# Substitutions in a nanobody against a TonB C-terminal domain-containing protein

The target was a TonB C-terminal domain-containing protein from Chromobacteriaceae: MRKTKWLAGLLAAGMAAGAVAAGCSHQEAPDYPLKALRDEVGGVVKVMFQTRADGTVAGIQSADWRQIPPQYRSGFRYEINKALREYRCTPGASLTQEFAFRMEEE

The starting binder was a 116-residue nanobody: QLQLVESGGGLVQAGGSMRLSCAASGTISSYLVGWHRQAPGKQRELVAKILGILTKYDDSVKGRFTISRDNTKNTVYLQMNSLKVEDTAVYYCAARLASIDTGPYWGQGTQVTVSS

Residues are numbered sequentially along each chain, not by an antibody scheme. Nothing was assayed, and all structures and effects on binding were computed.

The site comprised two main stretches of the target. One ran from E28 to E40 and presented hydrophobic Y32, L34 and L37 to the binder's CDR2. The other was a strand at Q97–F101, continuing through R102 and M103 into an acidic tail. The binder's CDR3 lay along this second stretch, joined to it by backbone hydrogen bonds.

## Round 1: A98D

Compared with the starting design, A98D was predicted to be far worse. Binder A98 had rested against target Y32 while its backbone hydrogen-bonded to that of target R102. The variant could not be placed reliably, possibly because a carboxylate is costly to bury beside an aromatic ring.

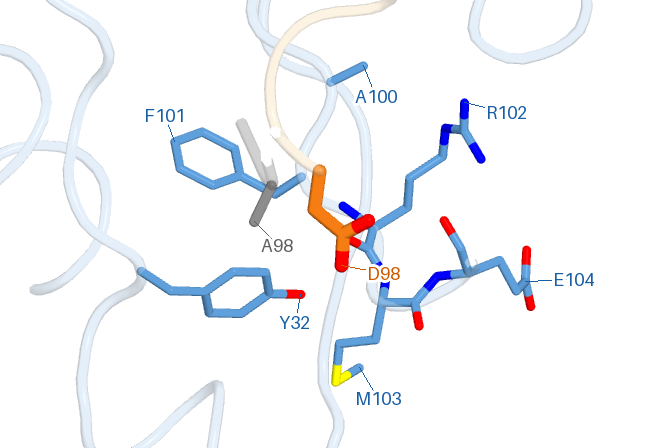
A98D laid onto the earlier pose, with the old side chain gray, the new one orange, and target residues including Y32 and R102 blue. Throughout, dashed lines are the polar contacts of just the one model drawn; the text goes by what most predictions agree on, which may be fewer bonds.

## Round 2: L32V

Here L32V sharply lowered predicted binding. Binder L32, in CDR1, had contacted target M103, E104 and E105, and no dependable pose emerged with valine. Although also hydrophobic, valine is shorter and branches nearer the backbone, so it may have failed to reach the tail.

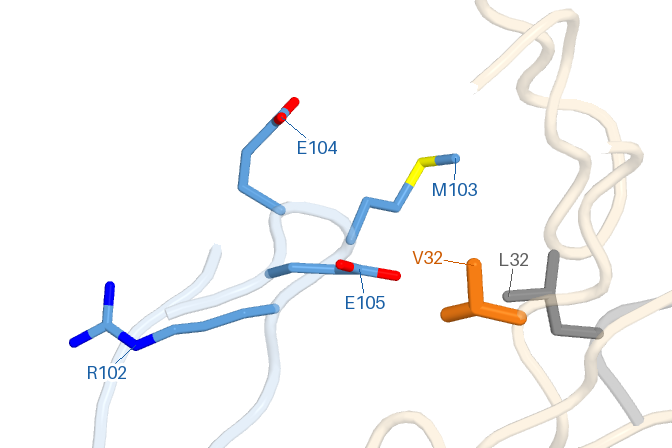
L32V beside target M103, E104 and E105.

## Round 3: K49M, I53E and T102W

K49M, I53E and T102W in the binder were expected to lower affinity greatly. Binder K49 had formed a salt bridge with target E105 and a hydrogen bond to the M103 backbone, neither of which methionine could reproduce. I53E put a charge where isoleucine had met target L34, while binder T102 had lacked a steady partner. The complex became uncertain, and the three effects could not be separated.

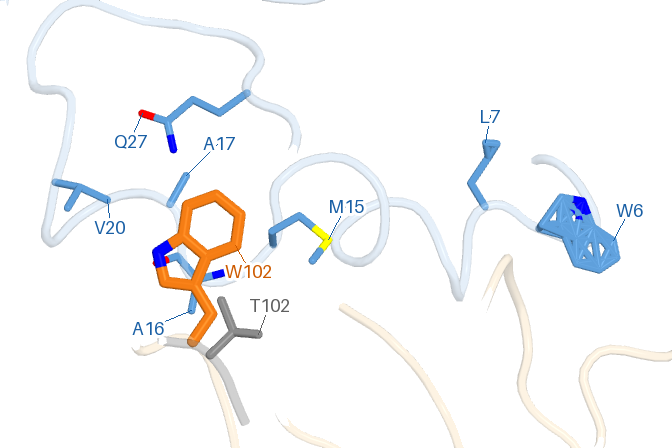
T102W with target W6, M15 and A17.

## Round 4: L51V, L54F and D101G

For the binder carrying L51V, L54F and D101G, modelled association was strongly disfavored relative to the running best. Binder L51 had covered target Y32 and L37, and binder L54 had touched target L37, E40 and M103. The substitutions reshaped this CDR2 patch and removed the salt bridge from binder D101 to target R102. No reliable pose remained to show which mattered most.

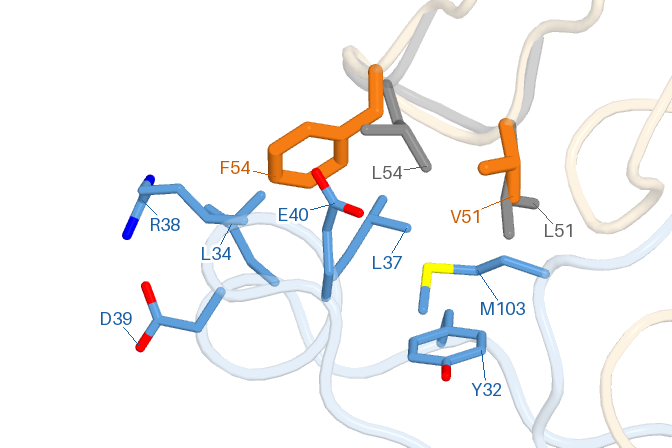
L54F and L51V laid onto the earlier pose, near target Y32, L37, E40 and M103.

## Round 5: R96I, L97F and S99T

Against the running best, R96I, L97F and S99T were computed to be much worse. Binder R96 had hydrogen-bonded to the target E104 backbone, binder L97 had touched target A29, and binder S99 had sat against target P30 and F101. Losing the arginine's bond or crowding the other two positions could explain why the variant found no convincing placement.

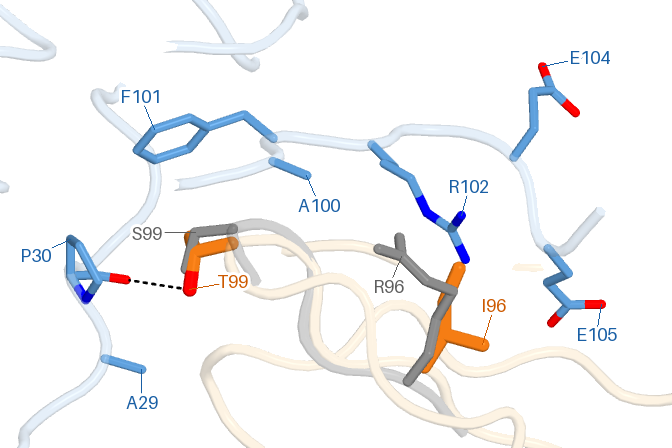
S99T and R96I with target P30, F101 and E104.

## Round 6: S99Q

Here S99Q alone greatly reduced predicted binding. Binder S99 had hydrogen-bonded to the target P30 backbone and paired its own backbone with target A100. Glutamine is also polar, yet the pose became unreliable, suggesting that the space beside target P30 and F101 suited only a small side chain.

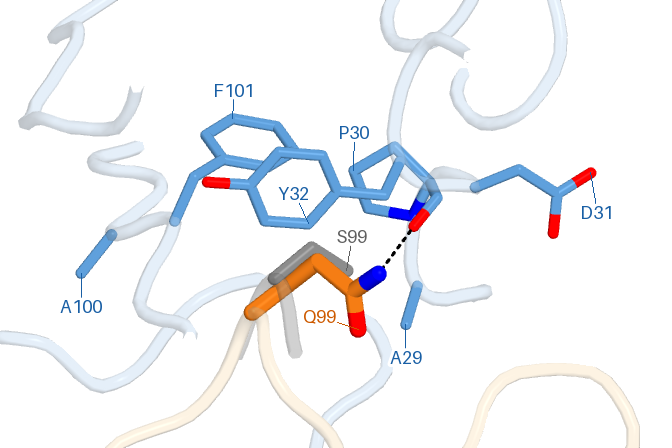
S99Q among target P30, A100 and F101.

## Round 7: I100F

I100F in the binder was expected to raise affinity for the target. Binder I100, in CDR3, had lain against target A29 and F99. Phenylalanine kept both contacts and also reached target E28, so its broad ring probably covered this surface more fully. The variant became the running best.

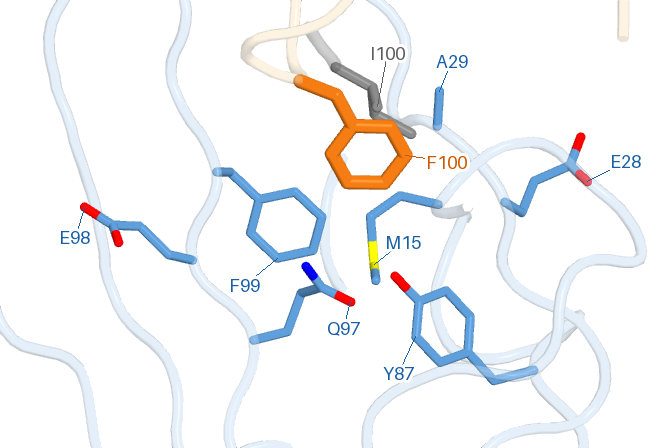
I100F beside target E28, A29 and F99.

## Round 8: S30G, L97P and S99A

With S30G, L97P and S99A, predicted association was favored over the running best. Binder G30 hydrogen-bonded to target D31 through its backbone, and neighboring S29 gained a bond to the same residue. Binder A99 gave up serine's hydrogen bond to target P30 but kept its packing and backbone pairing, adding contact with target F99. Binder P97 only grazed target A29, though proline may have stiffened CDR3.

Elsewhere, target M103 exchanged binder L54 for L51, and target E105 lost contact with binder L46. All three substitutions were carried forward, with their individual contributions unresolved.

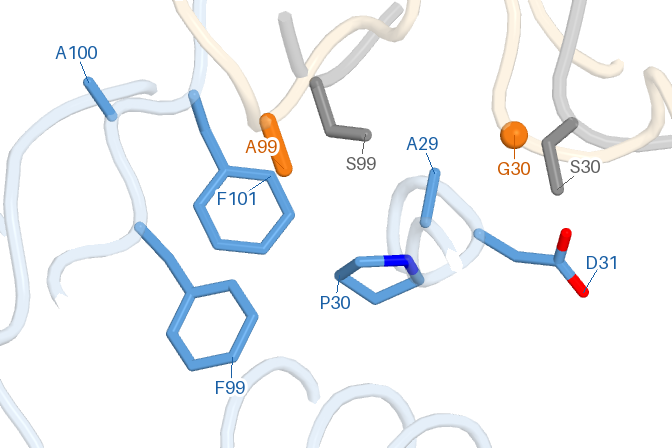
S99A and S30G with target P30, D31, F99 and F101.

## Round 9: S29K, G30I and L32Y

Relative to the new running best, S29K, G30I and L32Y were predicted to be far worse. Binder K29 formed a salt bridge with target D31, binder I30 met target A29 and D31, and binder Y32 hydrogen-bonded to the target M103 backbone. However, the pose shifted. Position 32 lost target E104 and E105, and binder K49, L51 and A98 lost their respective contacts with target E105, M103 and Y32. The local gains apparently did not repay this wider disruption.

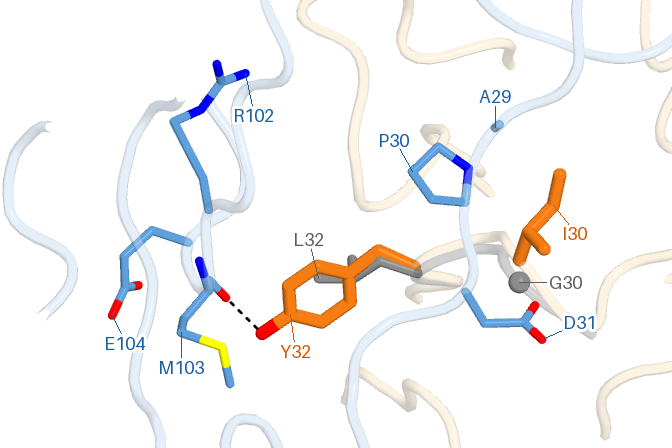
L32Y and G30I near target D31 and M103, with the old binder laid onto the new pose.

## Round 10: R96Y, A98D and A99V

Here R96Y, A98D and A99V severely weakened modelled binding. The two binder alanines had paired with the backbone of target R102 and A100, and binder R96 had held the tail. No trustworthy pose survived their replacement. A98D had already been damaging alone and may have sufficed, although the other substitutions could have contributed.

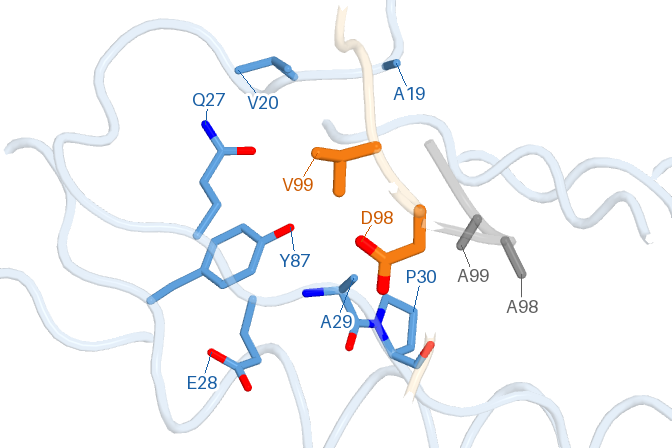
A99V and A98D laid onto the earlier pose, with target E28, A29 and P30.

## Round 11: A98Y

A98Y in the binder was expected to lower affinity. Tyrosine preserved alanine's contact with target Y32 and its backbone bond to target R102, and also reached target D31, while binder F100 lost a contact with target A19. These changes did not clearly explain the decline, though accommodating the ring may have strained CDR3.

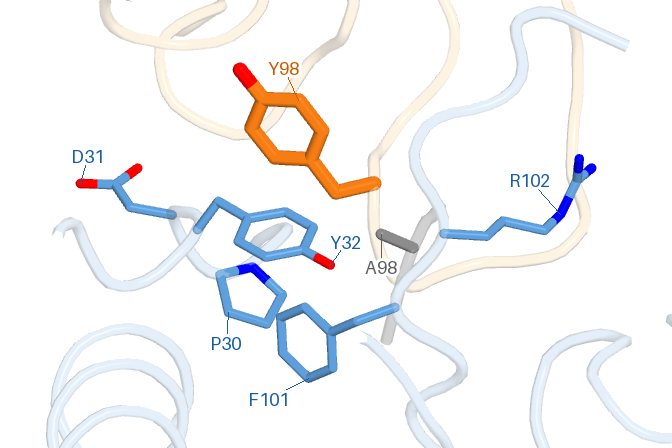
A98Y beside target D31, Y32 and R102.

## Round 12: D58Y, P97S and G103T

For the binder carrying D58Y, P97S and G103T, computed association was heavily disfavored relative to the running best. Binder positions 58 and 103 had no persistent target contact before or after, and serine at 97 brushed target A29 as proline had. The contacts therefore offered no explanation, although replacing proline and glycine might have altered the loop's preferred shape.

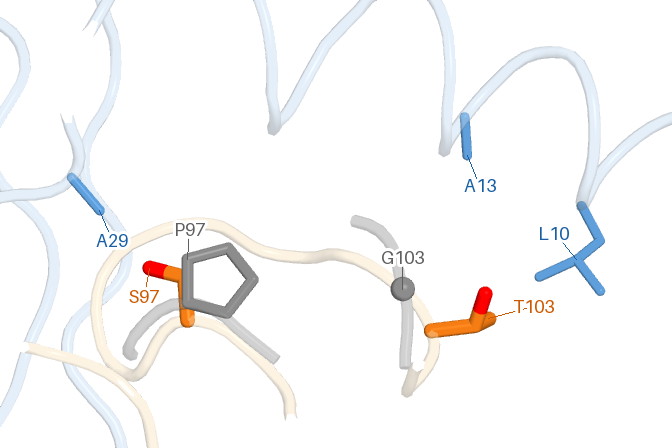
P97S and G103T with target L10, A13 and A29.

## Round 13: T55P, D101N and T102E

Set against the running best, T55P, D101N and T102E were predicted to be better. Binder N101 traded aspartate's salt bridge with target R102 for glancing contacts with target A17 and R102. Binder E102 newly skimmed target A17 and G18, position 55 still had no steady partner, and binder K49 lost its bond to the target M103 backbone. The contacts did not account for the gain, which may have involved loop conformation. All three substitutions were carried forward.

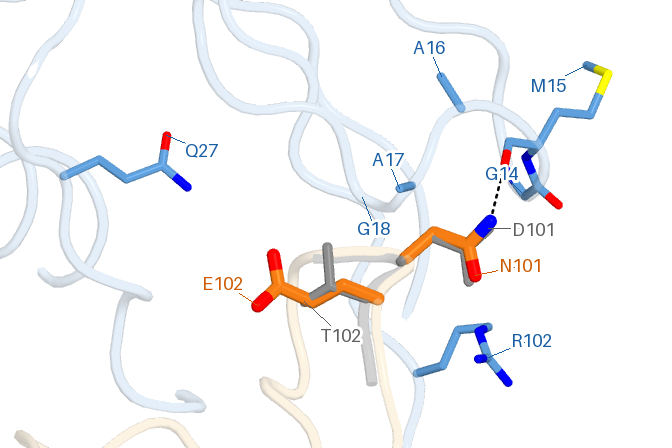
D101N and T102E near target A17, G18 and R102.

## Round 14: G30Y, L54D and A98W

Here G30Y, L54D and A98W caused a large fall in predicted binding. Bulky rings replaced the small binder residues facing target D31 and Y32, and a carboxylate replaced the leucine lying against target L37 and R38. Crowding and lost hydrophobic packing were both plausible, but the pose was too uncertain to distinguish them.

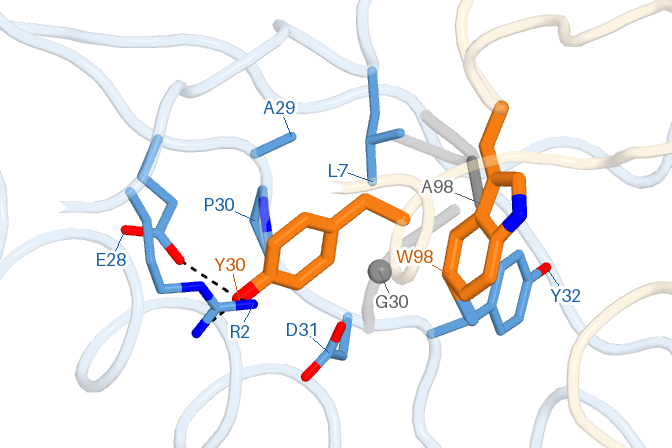
A98W and G30Y with target P30, D31 and Y32.

## Round 15: A99M, F100H and N101Q

A99M, F100H and N101Q in the binder were expected to reduce affinity drastically. Binder A99 had fitted against target P30, F99 and F101, where methionine was probably too long, as glutamine had seemed to be. Histidine offered a more polar ring to target E28, A29 and F99, whereas binder N101 had little contact to lose. No credible complex was available to test these readings.

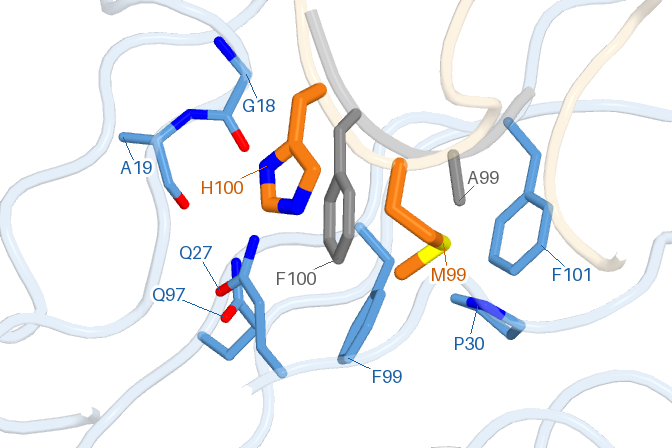
A99M and F100H laid onto the earlier pose, near target P30, F99 and F101.

## Round 16: K49T, R96Y and N101W

With K49T, R96Y and N101W, modelled association was strongly disfavored relative to the running best. Binder K49 and R96 had both engaged the target's acidic tail, and their replacement removed two positive charges near it. This may explain the lack of a settled pose, although the bulk of binder W101 could also have interfered.

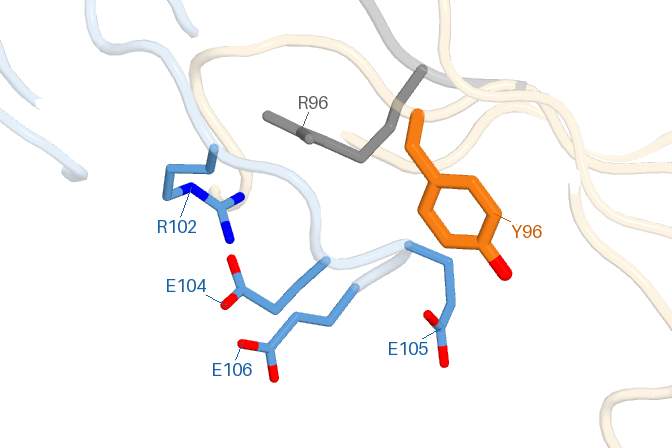
R96Y laid onto the earlier pose, beside target R102, E104 and E105.

## Round 17: L32Y, R96Y and P104M

Compared with the running best, L32Y, R96Y and P104M were computed to be far worse. Binder L32 had contacted target M103 and E105, binder R96 had bonded to the target E104 backbone, and binder P104 had grazed target E105 and E106. All three substitutions thus altered the surface facing the tail, and the variant could not be positioned with confidence.

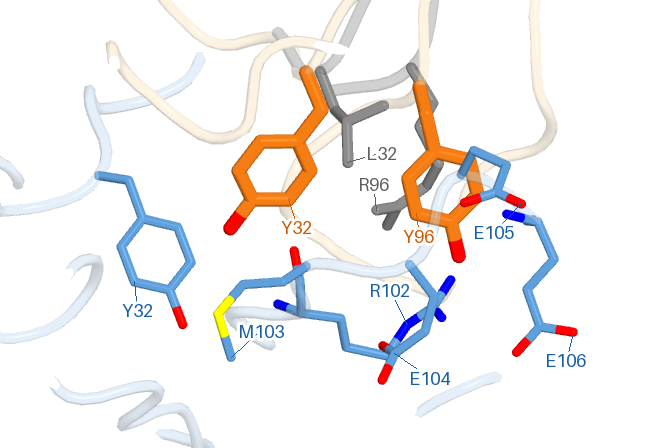
L32Y and R96Y laid onto the earlier pose, with target M103, E104 and E105.

## The resulting design

The overall best was the design from round 13: QLQLVESGGGLVQAGGSMRLSCAASGTISGYLVGWHRQAPGKQRELVAKILGILPKYDDSVKGRFTISRDNTKNTVYLQMNSLKVEDTAVYYCAARPAAFNEGPYWGQGTQVTVSS

It carried S30G, T55P, L97P, S99A, I100F, D101N and T102E. It was predicted to bind far better than the start, and its interface was modelled with confidence.

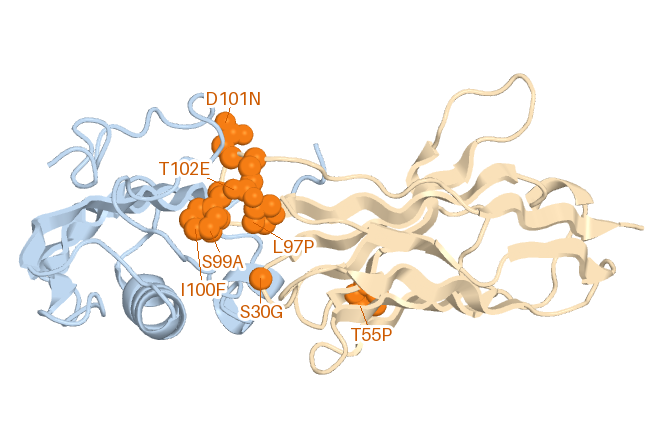
The final complex, with the target pale blue, the binder pale orange, and side chains that differ from the start as orange spheres.

## What the predictions favored

The predictions favored a CDR3 that paired its backbone with target A100 and R102, using alanines at binder positions 98 and 99. Beside them, phenylalanine at 100 covered target E28, A29 and F99, and was the only substitution to give a gain in isolation.

Around this core, the favored binder kept hydrophobic L32, L51, I53 and L54 against target Y32, L34, L37 and M103. Binder S29 and G30 hydrogen-bonded to target D31, while binder K49, K56 and R96 met target E105, E40 and E104, respectively. Of these surrounding positions, only 32 was tested alone.

The predictions argued most directly against aspartate or tyrosine at binder position 98, glutamine at 99, and shortening leucine to valine at 32. Combined substitutions also cautioned against enlarging CDR1 residues, placing acids in the hydrophobic CDR2 patch, and removing the positive charges that faced the target's acidic tail.